The target is an aldo/keto reductase from Actinomycetes.

Target sequence: MALWLCGGHHTVPQEETVEAFAGLVAEGTAGLLGVSNQAMWRVERARALAAAAGLPGYEVLQYQHSHLRPRLDVPSELFPDGSLGHAGPELLGYLRAEPVLTLVACSPLLAGAYVRQDKPLPADYDHPGTPARLAVPRDVARETGATVNQVVLAWQLGGRAPIVPLAGASSTAQLEENLSAVDLELTADQRDRLDGAH

Starting nanobody, numbered sequentially like the target: EVQLVESGGGLVQTGGSLRLSCTASGSINSFLLIGWYRQVPGTQYELVAGIILETRLWYEDSVKGRFTISRDNAKNTLYLQMNSLKPEDTGMYYCAGISSETLRRSWGQGTQVTVSS

A model of the two together, with the target as the first chain:
């Protein structure tokens, strides 16, 4: 259920999507869906329409979110308006401006690509900006004695907005590594460098 | 779906303390995020303090060092210890959680906290 929503379907016109949401609310089934793969202006419009109708709006955003940024020049059949399934700077700014919202972050560790040399970066992340950006969490990992995975998770968990990373684990060692990230506290300098990376 | 019931609100003078309790009808560990939201009249709800993934404590900047979130798993109860209260902490406080199974947020009914100057 939750994992399915991260992959979402988004070919429905904006007005039909809001109308479908309002219909689910009116039928008493609305709180069943988070929103994913929508531009924040569409999410805000839907929330405004729900409020004007006296109905609850979206409260949970379900988007892919990691420290690296995907390239924007590859069309997606699931995201006709670009790479809308990812939490970019615009979504993160919206999240901070709308305190009721929570982001559930999908694929926070890019299936191991941060730490395993035998795991290639997904094609969306194979672009000229990635090496410089990746150096930042690697430097922070060295400074803290943590793994790069732990730094990425701690960065998501410790931000000014509530973000819940959904990190998978295929072994006990991976699970223990991910759980240890909850104890990692980044300094303000480390957080600023991670936030400011290009 | 898990029901959440808050208690412990009230009137307190500036500098005072309150402890809020939230009792769940089921396991409190069934939530990806469970915490305390507050609403000052005329504003949006905001997360004040939360527990993410059962272990990571999260606090809004204005309450860090003054508020402490905790839980008792045996009693399925979430607590918020509020110290050094200020008039701007006045508001309706809600216990709420995002279910790990449905990703729906469940809300309690709220408990009023009023801090007199």
């Amino acid at each position: 259920m939750a994992l399915w929503l991260c992959g979402g379907h988004h070919t429905v016109p904006q007005e039909e999507t809001v109308e479908a949401f309002a219909g689910l609310v009116a039928e008493g089934t609305a709180g069943l869906l988070g929103v994913s793969n929508q531009a924040m202006w569409r999410v805000e419009r839907a929330r405004a329409l729900a409020a004007a109708a006296g109905l609850p709006g979206y409260e949970v955003l379900q988007y892919q979110h990691s420290h690296l940024r995907p390239r924007l020049d590859v069309p997606s059949e699931l995201f006709p308006d670009g790479s809308l399934g990812h939490a970019g700077p615009e979504l993160l700014g919206y999240l901070r401006a709308e305190p009721v919202l929570t982001l559930v972050a999908c694929s926070p560790l890019l299936a191991g690509a941060y730490v395993r040399q035998d795991k290639p970066l997904p094609a969306d992340y194979d672009h000229p900006g990635t090496p410089a950006r990746l150096a930042v969490p690697r430097d922070v990992a060295r400074e803290t004695g943590a793994t790069v995975n732990q730094v990425v998770l701690a960065w998501q968990l410790g931000g000014r907005a509530p973000i819940v990373p959904l990190a998978g684990a295929s072994s006990t060692a991976q699970l223990e590594e991910n759980l240890s990230a909850v104890d990692l506290e980044l300094t303000a300098d480390q957080r600023d460098r991670l936030d400011g990376a290009h | 779906e898990v029901q959440l019931v808050e208690s412990g609100g009230g009137l307190v003078q500036t500098g005072g303390s309150l402890r809020l309790s939230c009792t769940a009808s089921g396991s409190i560990n069934s939530f990806l995020l469970i915490g305390w939201y507050r609403q000052v009249p005329g504003t949006q709800y905001e997360l004040v303090a939360g527990i993410i993934l059962e272990t990571r404590l999260w606090y809004e900047d204005s309450v860090k060092g003054r508020f402490t979130i905790s839980r008792d798993n045996a009693k399925n109860t979430l607590y918020l210890q509020m110290n050094s209260l200020k008039p701007e902490d006045t508001g309706m406080y809600y216990c709420a959680g995002i279910s790990s199974e449905t990703l729906r947020r469940s809300w309690g009914q709220g408990t009023q906290v009023t801090v007199s100057s």

All structures and binding effects described here are computer predictions, not measurements.

The first mutant, p.Leu32Ala, underperforms the starting design in silico by a wide margin. Leu32, in the binder's CDR1, rests against target Leu166, whereas the alanine version has no reliable docked position. A methyl group is probably too short to maintain this hydrophobic contact.

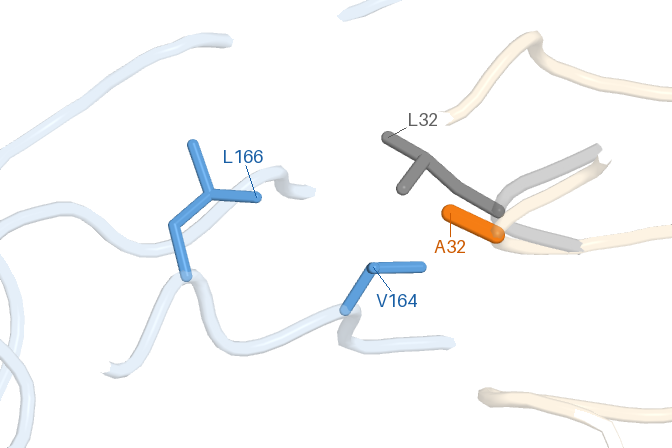
The p.Leu32Ala site near target Val164 and Leu166, with the old side chain gray, the new one orange and target residues blue. The close-ups each come from a single predicted structure, whose polar contacts are dashed; only those that persist from model to model count as bonds in the text.

With p.Leu103Ile in CDR3, computed binding goes down sharply. The leucine only grazes target Gln62, yet its isomer leaves the complex without a dependable model. So light a contact does not explain the loss.

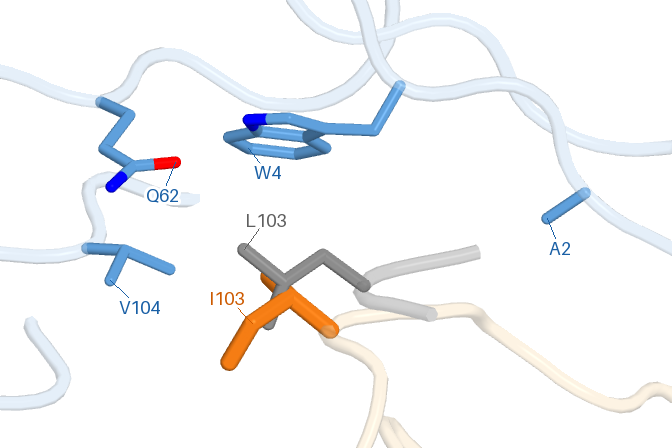
The p.Leu103Ile substitution with target Trp4, Gln62 and Val104.

The modelled interface deteriorates severely with p.Ile52Thr. In CDR2, Ile52 packs against target Leu157 and Val164, and the mutant cannot be placed with confidence. Threonine is shorter and brings a hydroxyl, which likely suits these aliphatic partners poorly.

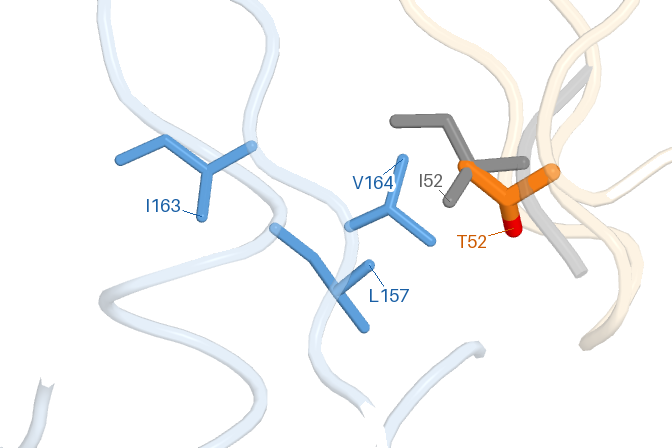
The p.Ile52Thr mutant overlaid on the baseline pose, beside target Leu157 and Val164.

In CDR1, p.Leu33Thr makes the modelled interaction much weaker. Leu33 brushes target Thr102, Pro162 and Val164, and no convincing complex emerges with threonine. Even light contacts may help to cover a mostly nonpolar surface, though the leucine could also be supporting its own loop.

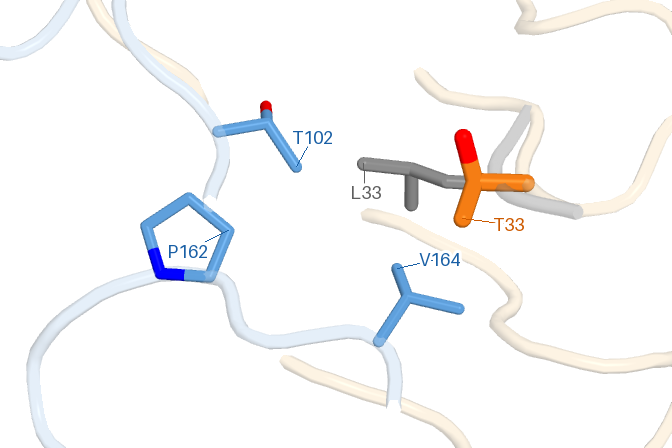
The p.Leu33Thr mutant superposed on the baseline pose, with target Thr102, Pro162 and Val164.

Mutant p.Leu53Phe greatly underperforms in silico. Leu53 of CDR2 lies against target Val164 and Pro165, while phenylalanine leaves the binding mode uncertain. Both side chains are hydrophobic, so the bulk and flatness of the ring are the likelier problem.

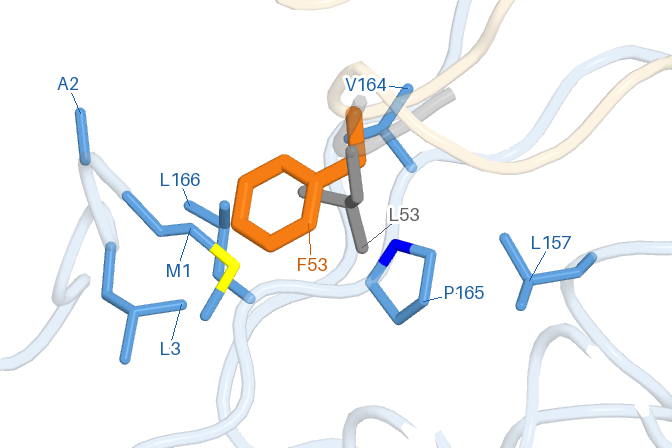
The p.Leu53Phe substitution near target Val164, Pro165 and Leu166.

For p.Leu103Pro, computed binding is essentially unchanged, and the starting design remains the baseline. The faint touch on target Gln62 gives way to proline packing against target Leu33. Binder Leu33 also settles onto target Thr102, but binder Leu32 and Tyr45 lose their packing on target Leu166 and Val100, respectively. These gains and losses appear to cancel.

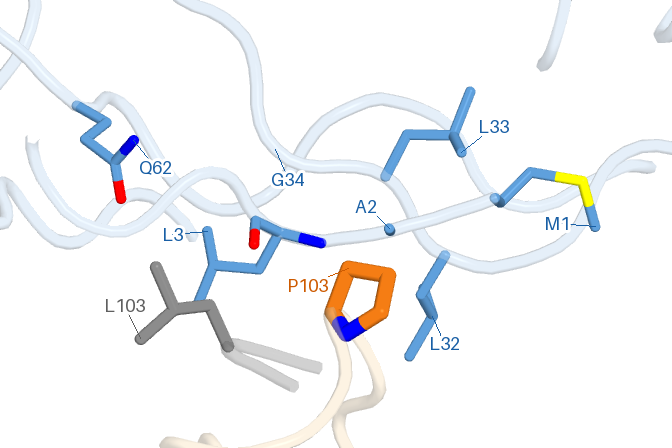
The p.Leu103Pro substitution with target Leu33, Gly34 and Gln62.

Computed binding goes down steeply with p.Arg105Ser. This CDR3 arginine forms hydrogen bonds with target Thr102 and the backbone of target Val100, and the serine mutant has no trustworthy pose. Serine can donate a hydrogen bond too, but it lacks the charge and presumably the reach.

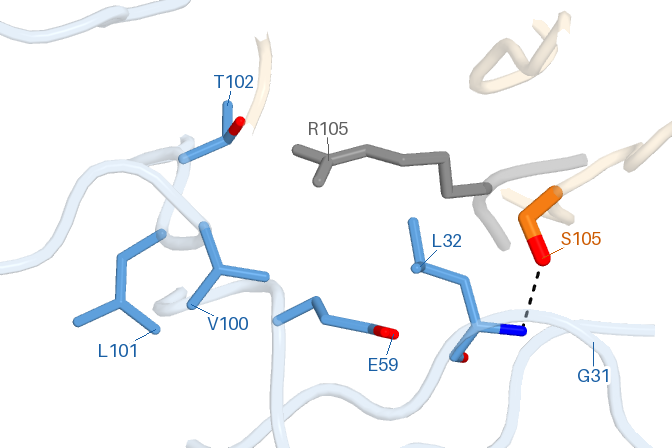
The p.Arg105Ser substitution facing target Glu59, Val100 and Thr102.

The CDR1 mutant p.Ile28Leu outperforms the baseline in silico and replaces it. Neither side chain makes steady contact with the target, so the contacts offer no explanation. An indirect effect on the shape of the loop is possible.

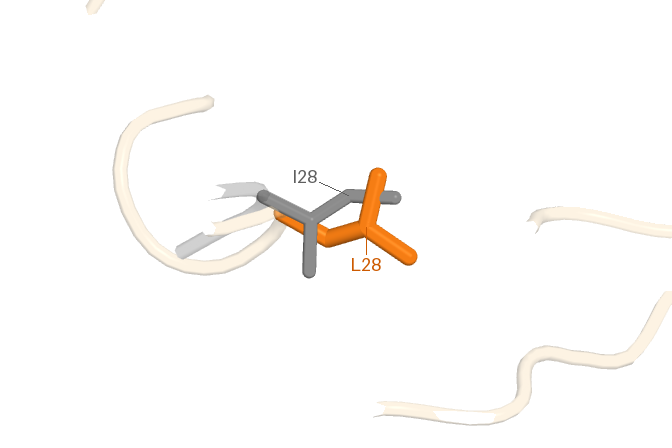
The p.Ile28Leu site, with no target residue near enough to be drawn.

On this background, p.Ile52Val leaves the modelled interaction far weaker. Where isoleucine meets target Leu157 and Val164, valine yields no reliable arrangement of the two proteins. Valine is nonpolar and just one carbon smaller, which suggests that lost volume could also account for the threonine result.

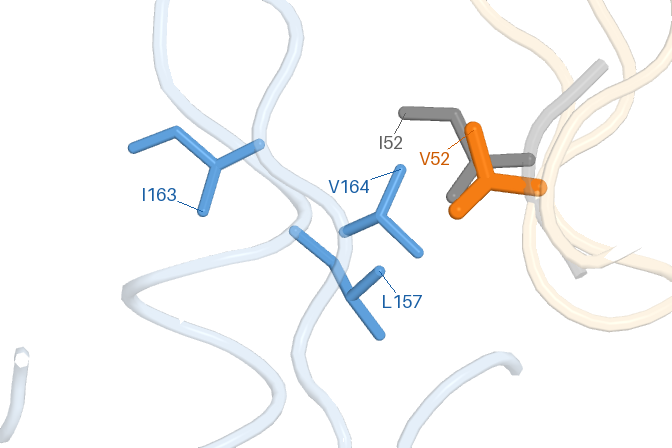
The p.Ile52Val substitution beside target Leu157, Ile163 and Val164.

With p.Arg105His, the modelled interface deteriorates. In the current baseline, Arg105 makes a salt bridge with target Glu59 as well as its hydrogen bonds to Val100 and Thr102. Histidine packs against Glu59 and hydrogen-bonds to it, but keeps none of the arginine's three links. Binder Arg56 also loses a hydrogen bond to the backbone of target Val182, and binder Leu103 its packing on target Gln62. A shorter, largely neutral side chain seems an incomplete substitute here.

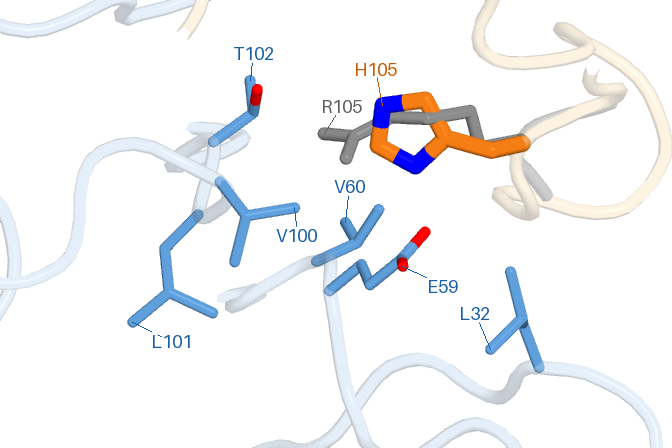
The p.Arg105His substitution with target Glu59, Val100 and Thr102.

Computed binding goes up with p.Arg105Lys, which is carried into the baseline. Lysine keeps the salt bridge to target Glu59 and the hydrogen bond to the Val100 backbone, gives up the bond to Thr102, and adds packing against Glu59. Taken with serine and histidine, this points to a need for length and positive charge, with the slimmer lysine perhaps fitting more closely than arginine.

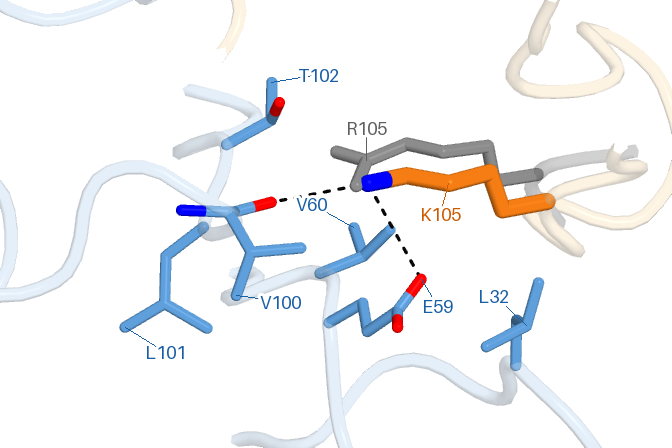
The p.Arg105Lys substitution among target Glu59, Val60, Val100 and Thr102.

The substitution p.Ile98Val, in CDR3, makes the modelled interaction much weaker. Isoleucine sits against target Val60 and Thr102, which valine hardly reaches. Binder Lys105 gains a hydrogen bond to Thr102, but binder Leu33 and Trp58 lose their packing on target Val164 and Pro162, respectively, and the main-chain hydrogen bond between binder Leu47 and target Pro99 disappears. Removing one carbon may thus unsettle the wider interface.

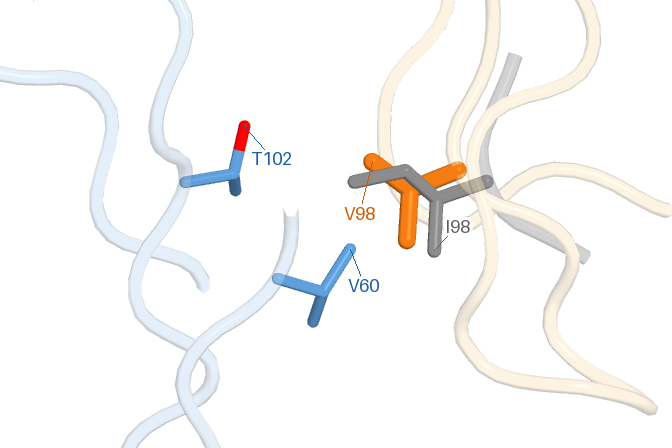
The p.Ile98Val substitution opposite target Val60 and Thr102.

At the same position, p.Ile98Tyr also underperforms heavily in silico. The isoleucine's contacts with target Val60 and Thr102 give way to a complex that cannot be modelled with confidence. The phenolic ring is probably too large for the space.

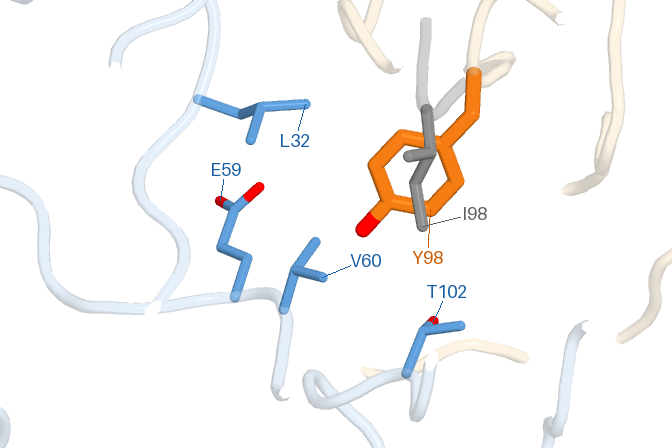
The p.Ile98Tyr substitution with target Glu59, Val60 and Thr102.

The modelled interface improves with p.Arg56Tyr in CDR2, and this mutant becomes the baseline. Arginine packs against target Leu157 and Val182, hydrogen-bonds to the backbone of Val182 and Leu184, and forms a salt bridge with Glu185. Tyrosine retains only the packing, while binder Leu32 gains contact with target Val104 and binder Gln44 with target Pro99. Polar bonds at a protein surface compete with water, so they may be worth less here than a ring that covers the two hydrophobic side chains.

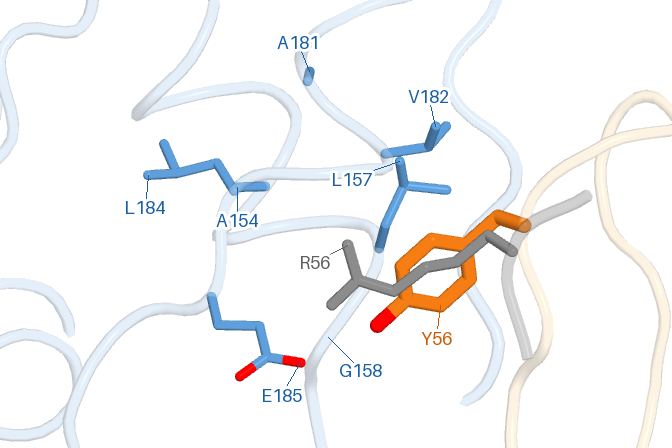
The p.Arg56Tyr substitution near target Leu157, Val182, Leu184 and Glu185.

Mutant p.Ile98Leu performs about as well as the baseline in silico and is not retained. In place of isoleucine's packing on target Val60 and Thr102, leucine only skims these two and Val104. Binder Lys105 trades its salt bridge with target Glu59 for packing on Val60 and a hydrogen bond to Thr102. Binder Gln44 gains a hydrogen bond to target Glu98, and binder Leu32 loses its packing on target Val104. Since leucine and valine both touch lightly yet fare so differently, side-chain volume may matter more than direct contact.

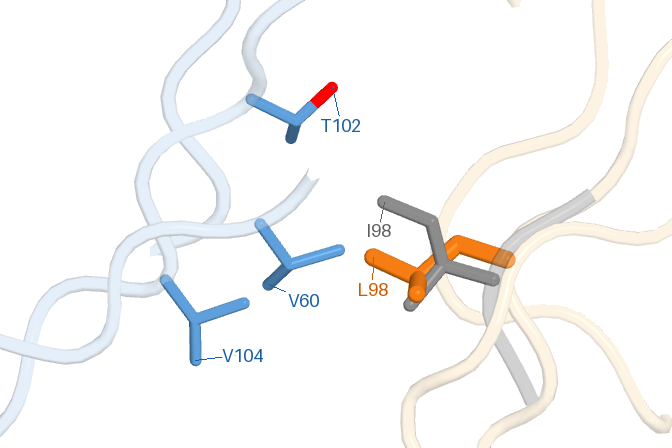
The p.Ile98Leu substitution with target Val60, Thr102 and Val104.

With p.Ile52Phe, computed binding goes down drastically. No credible pose is found once an aromatic ring replaces the isoleucine against target Leu157 and Val164. Two smaller residues and a larger one all cost heavily here, which suggests a site closely matched to isoleucine.

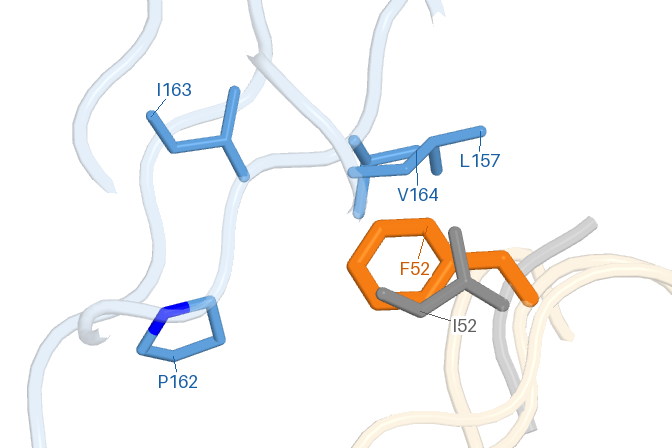
The p.Ile52Phe mutant laid over the baseline pose, with target Leu157, Pro162 and Val164.

The modelled interaction gets weaker with p.Tyr56Trp. Tryptophan keeps the tyrosine's contacts with target Leu157 and Val182, extends to Gly158 and Ala181, and hydrogen-bonds to the Leu157 backbone. However, binder Lys105 loses its salt bridge with target Glu59. The larger ring may shift the binder enough for a distant loss to outweigh the local gains.

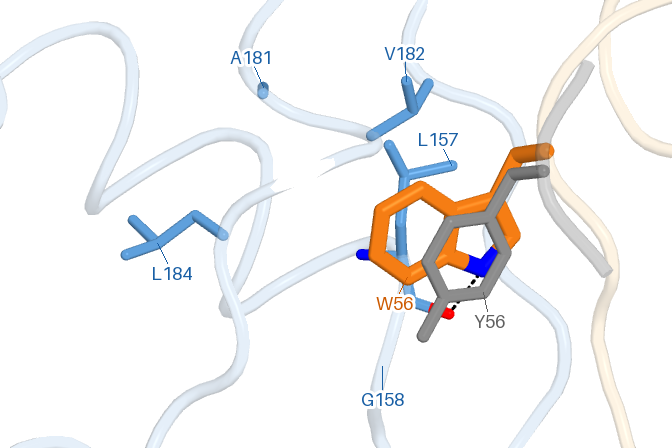
The p.Tyr56Trp substitution among target Leu157, Gly158, Ala181 and Val182.

For p.Ser100Ala in CDR3, the modelled interface is about as good as before, and the baseline stands. Serine makes only glancing contact with target Trp4, and alanine has no steady partner. The hydroxyl appears to contribute little.

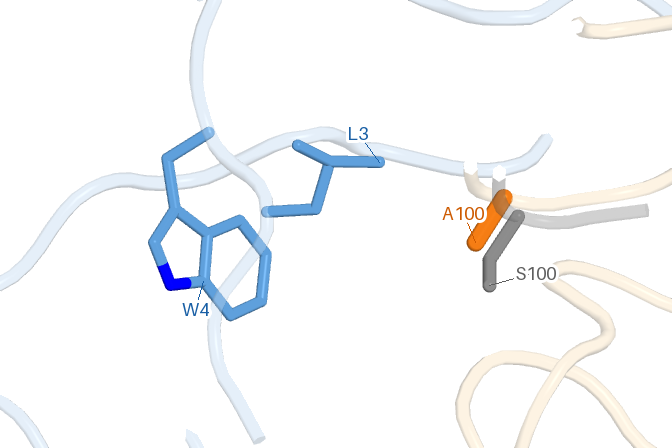
The p.Ser100Ala substitution near target Leu3 and Trp4.

The best design combines p.Ile28Leu, p.Arg56Tyr and p.Arg105Lys. It far outperforms the starting nanobody in silico, and its interface is predicted with confidence.

Final sequence: EVQLVESGGGLVQTGGSLRLSCTASGSLNSFLLIGWYRQVPGTQYELVAGIILETYLWYEDSVKGRFTISRDNAKNTLYLQMNSLKPEDTGMYYCAGISSETLRKSWGQGTQVTVSS

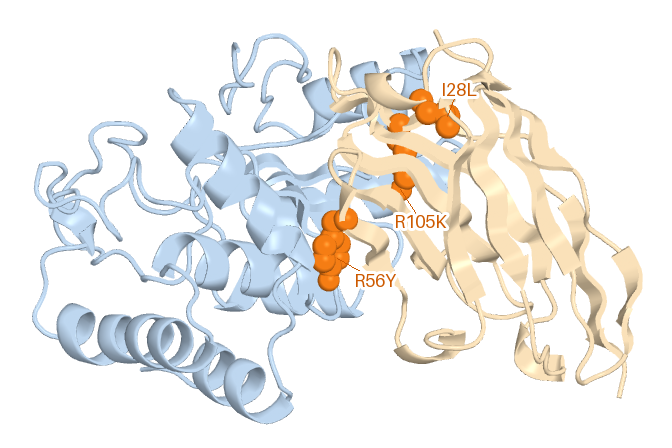
The final complex, with the target pale blue, the binder pale orange and the side chains that differ from the start as orange spheres.

For this target, the predictions favor closely fitted aliphatic side chains over a largely hydrophobic surface. Binder Leu32, Leu33, Ile52 and Leu53 together cover target Val104, Leu157, Val164, Pro165 and Leu166, and position 98 needs isoleucine or leucine opposite target Val60 and Thr102. Position 56 does best with tyrosine against target Leu157 and Val182. Position 105 calls for a long cationic side chain, preferably lysine, that reaches target Glu59 and the Val100 backbone. Leucine is preferred to isoleucine at positions 28 and 103, for reasons the contacts do not reveal, while proline at 103 and alanine at 100 are tolerated.

The binder's framework also contributes, although it is not varied here: Gln44, Tyr45 and Glu46 meet target Pro99 and Val100, Leu47 meets Pro162, and Trp107 meets Glu59 and Val100. Trp58 of CDR2, likewise untested, engages target Gly159, Ala161 and Pro162. The predictions argue against smaller residues at binder positions 32, 33, 52 and 98, aromatic rings at 52, 53 and 98, tryptophan at 56, and short, uncharged residues at 105.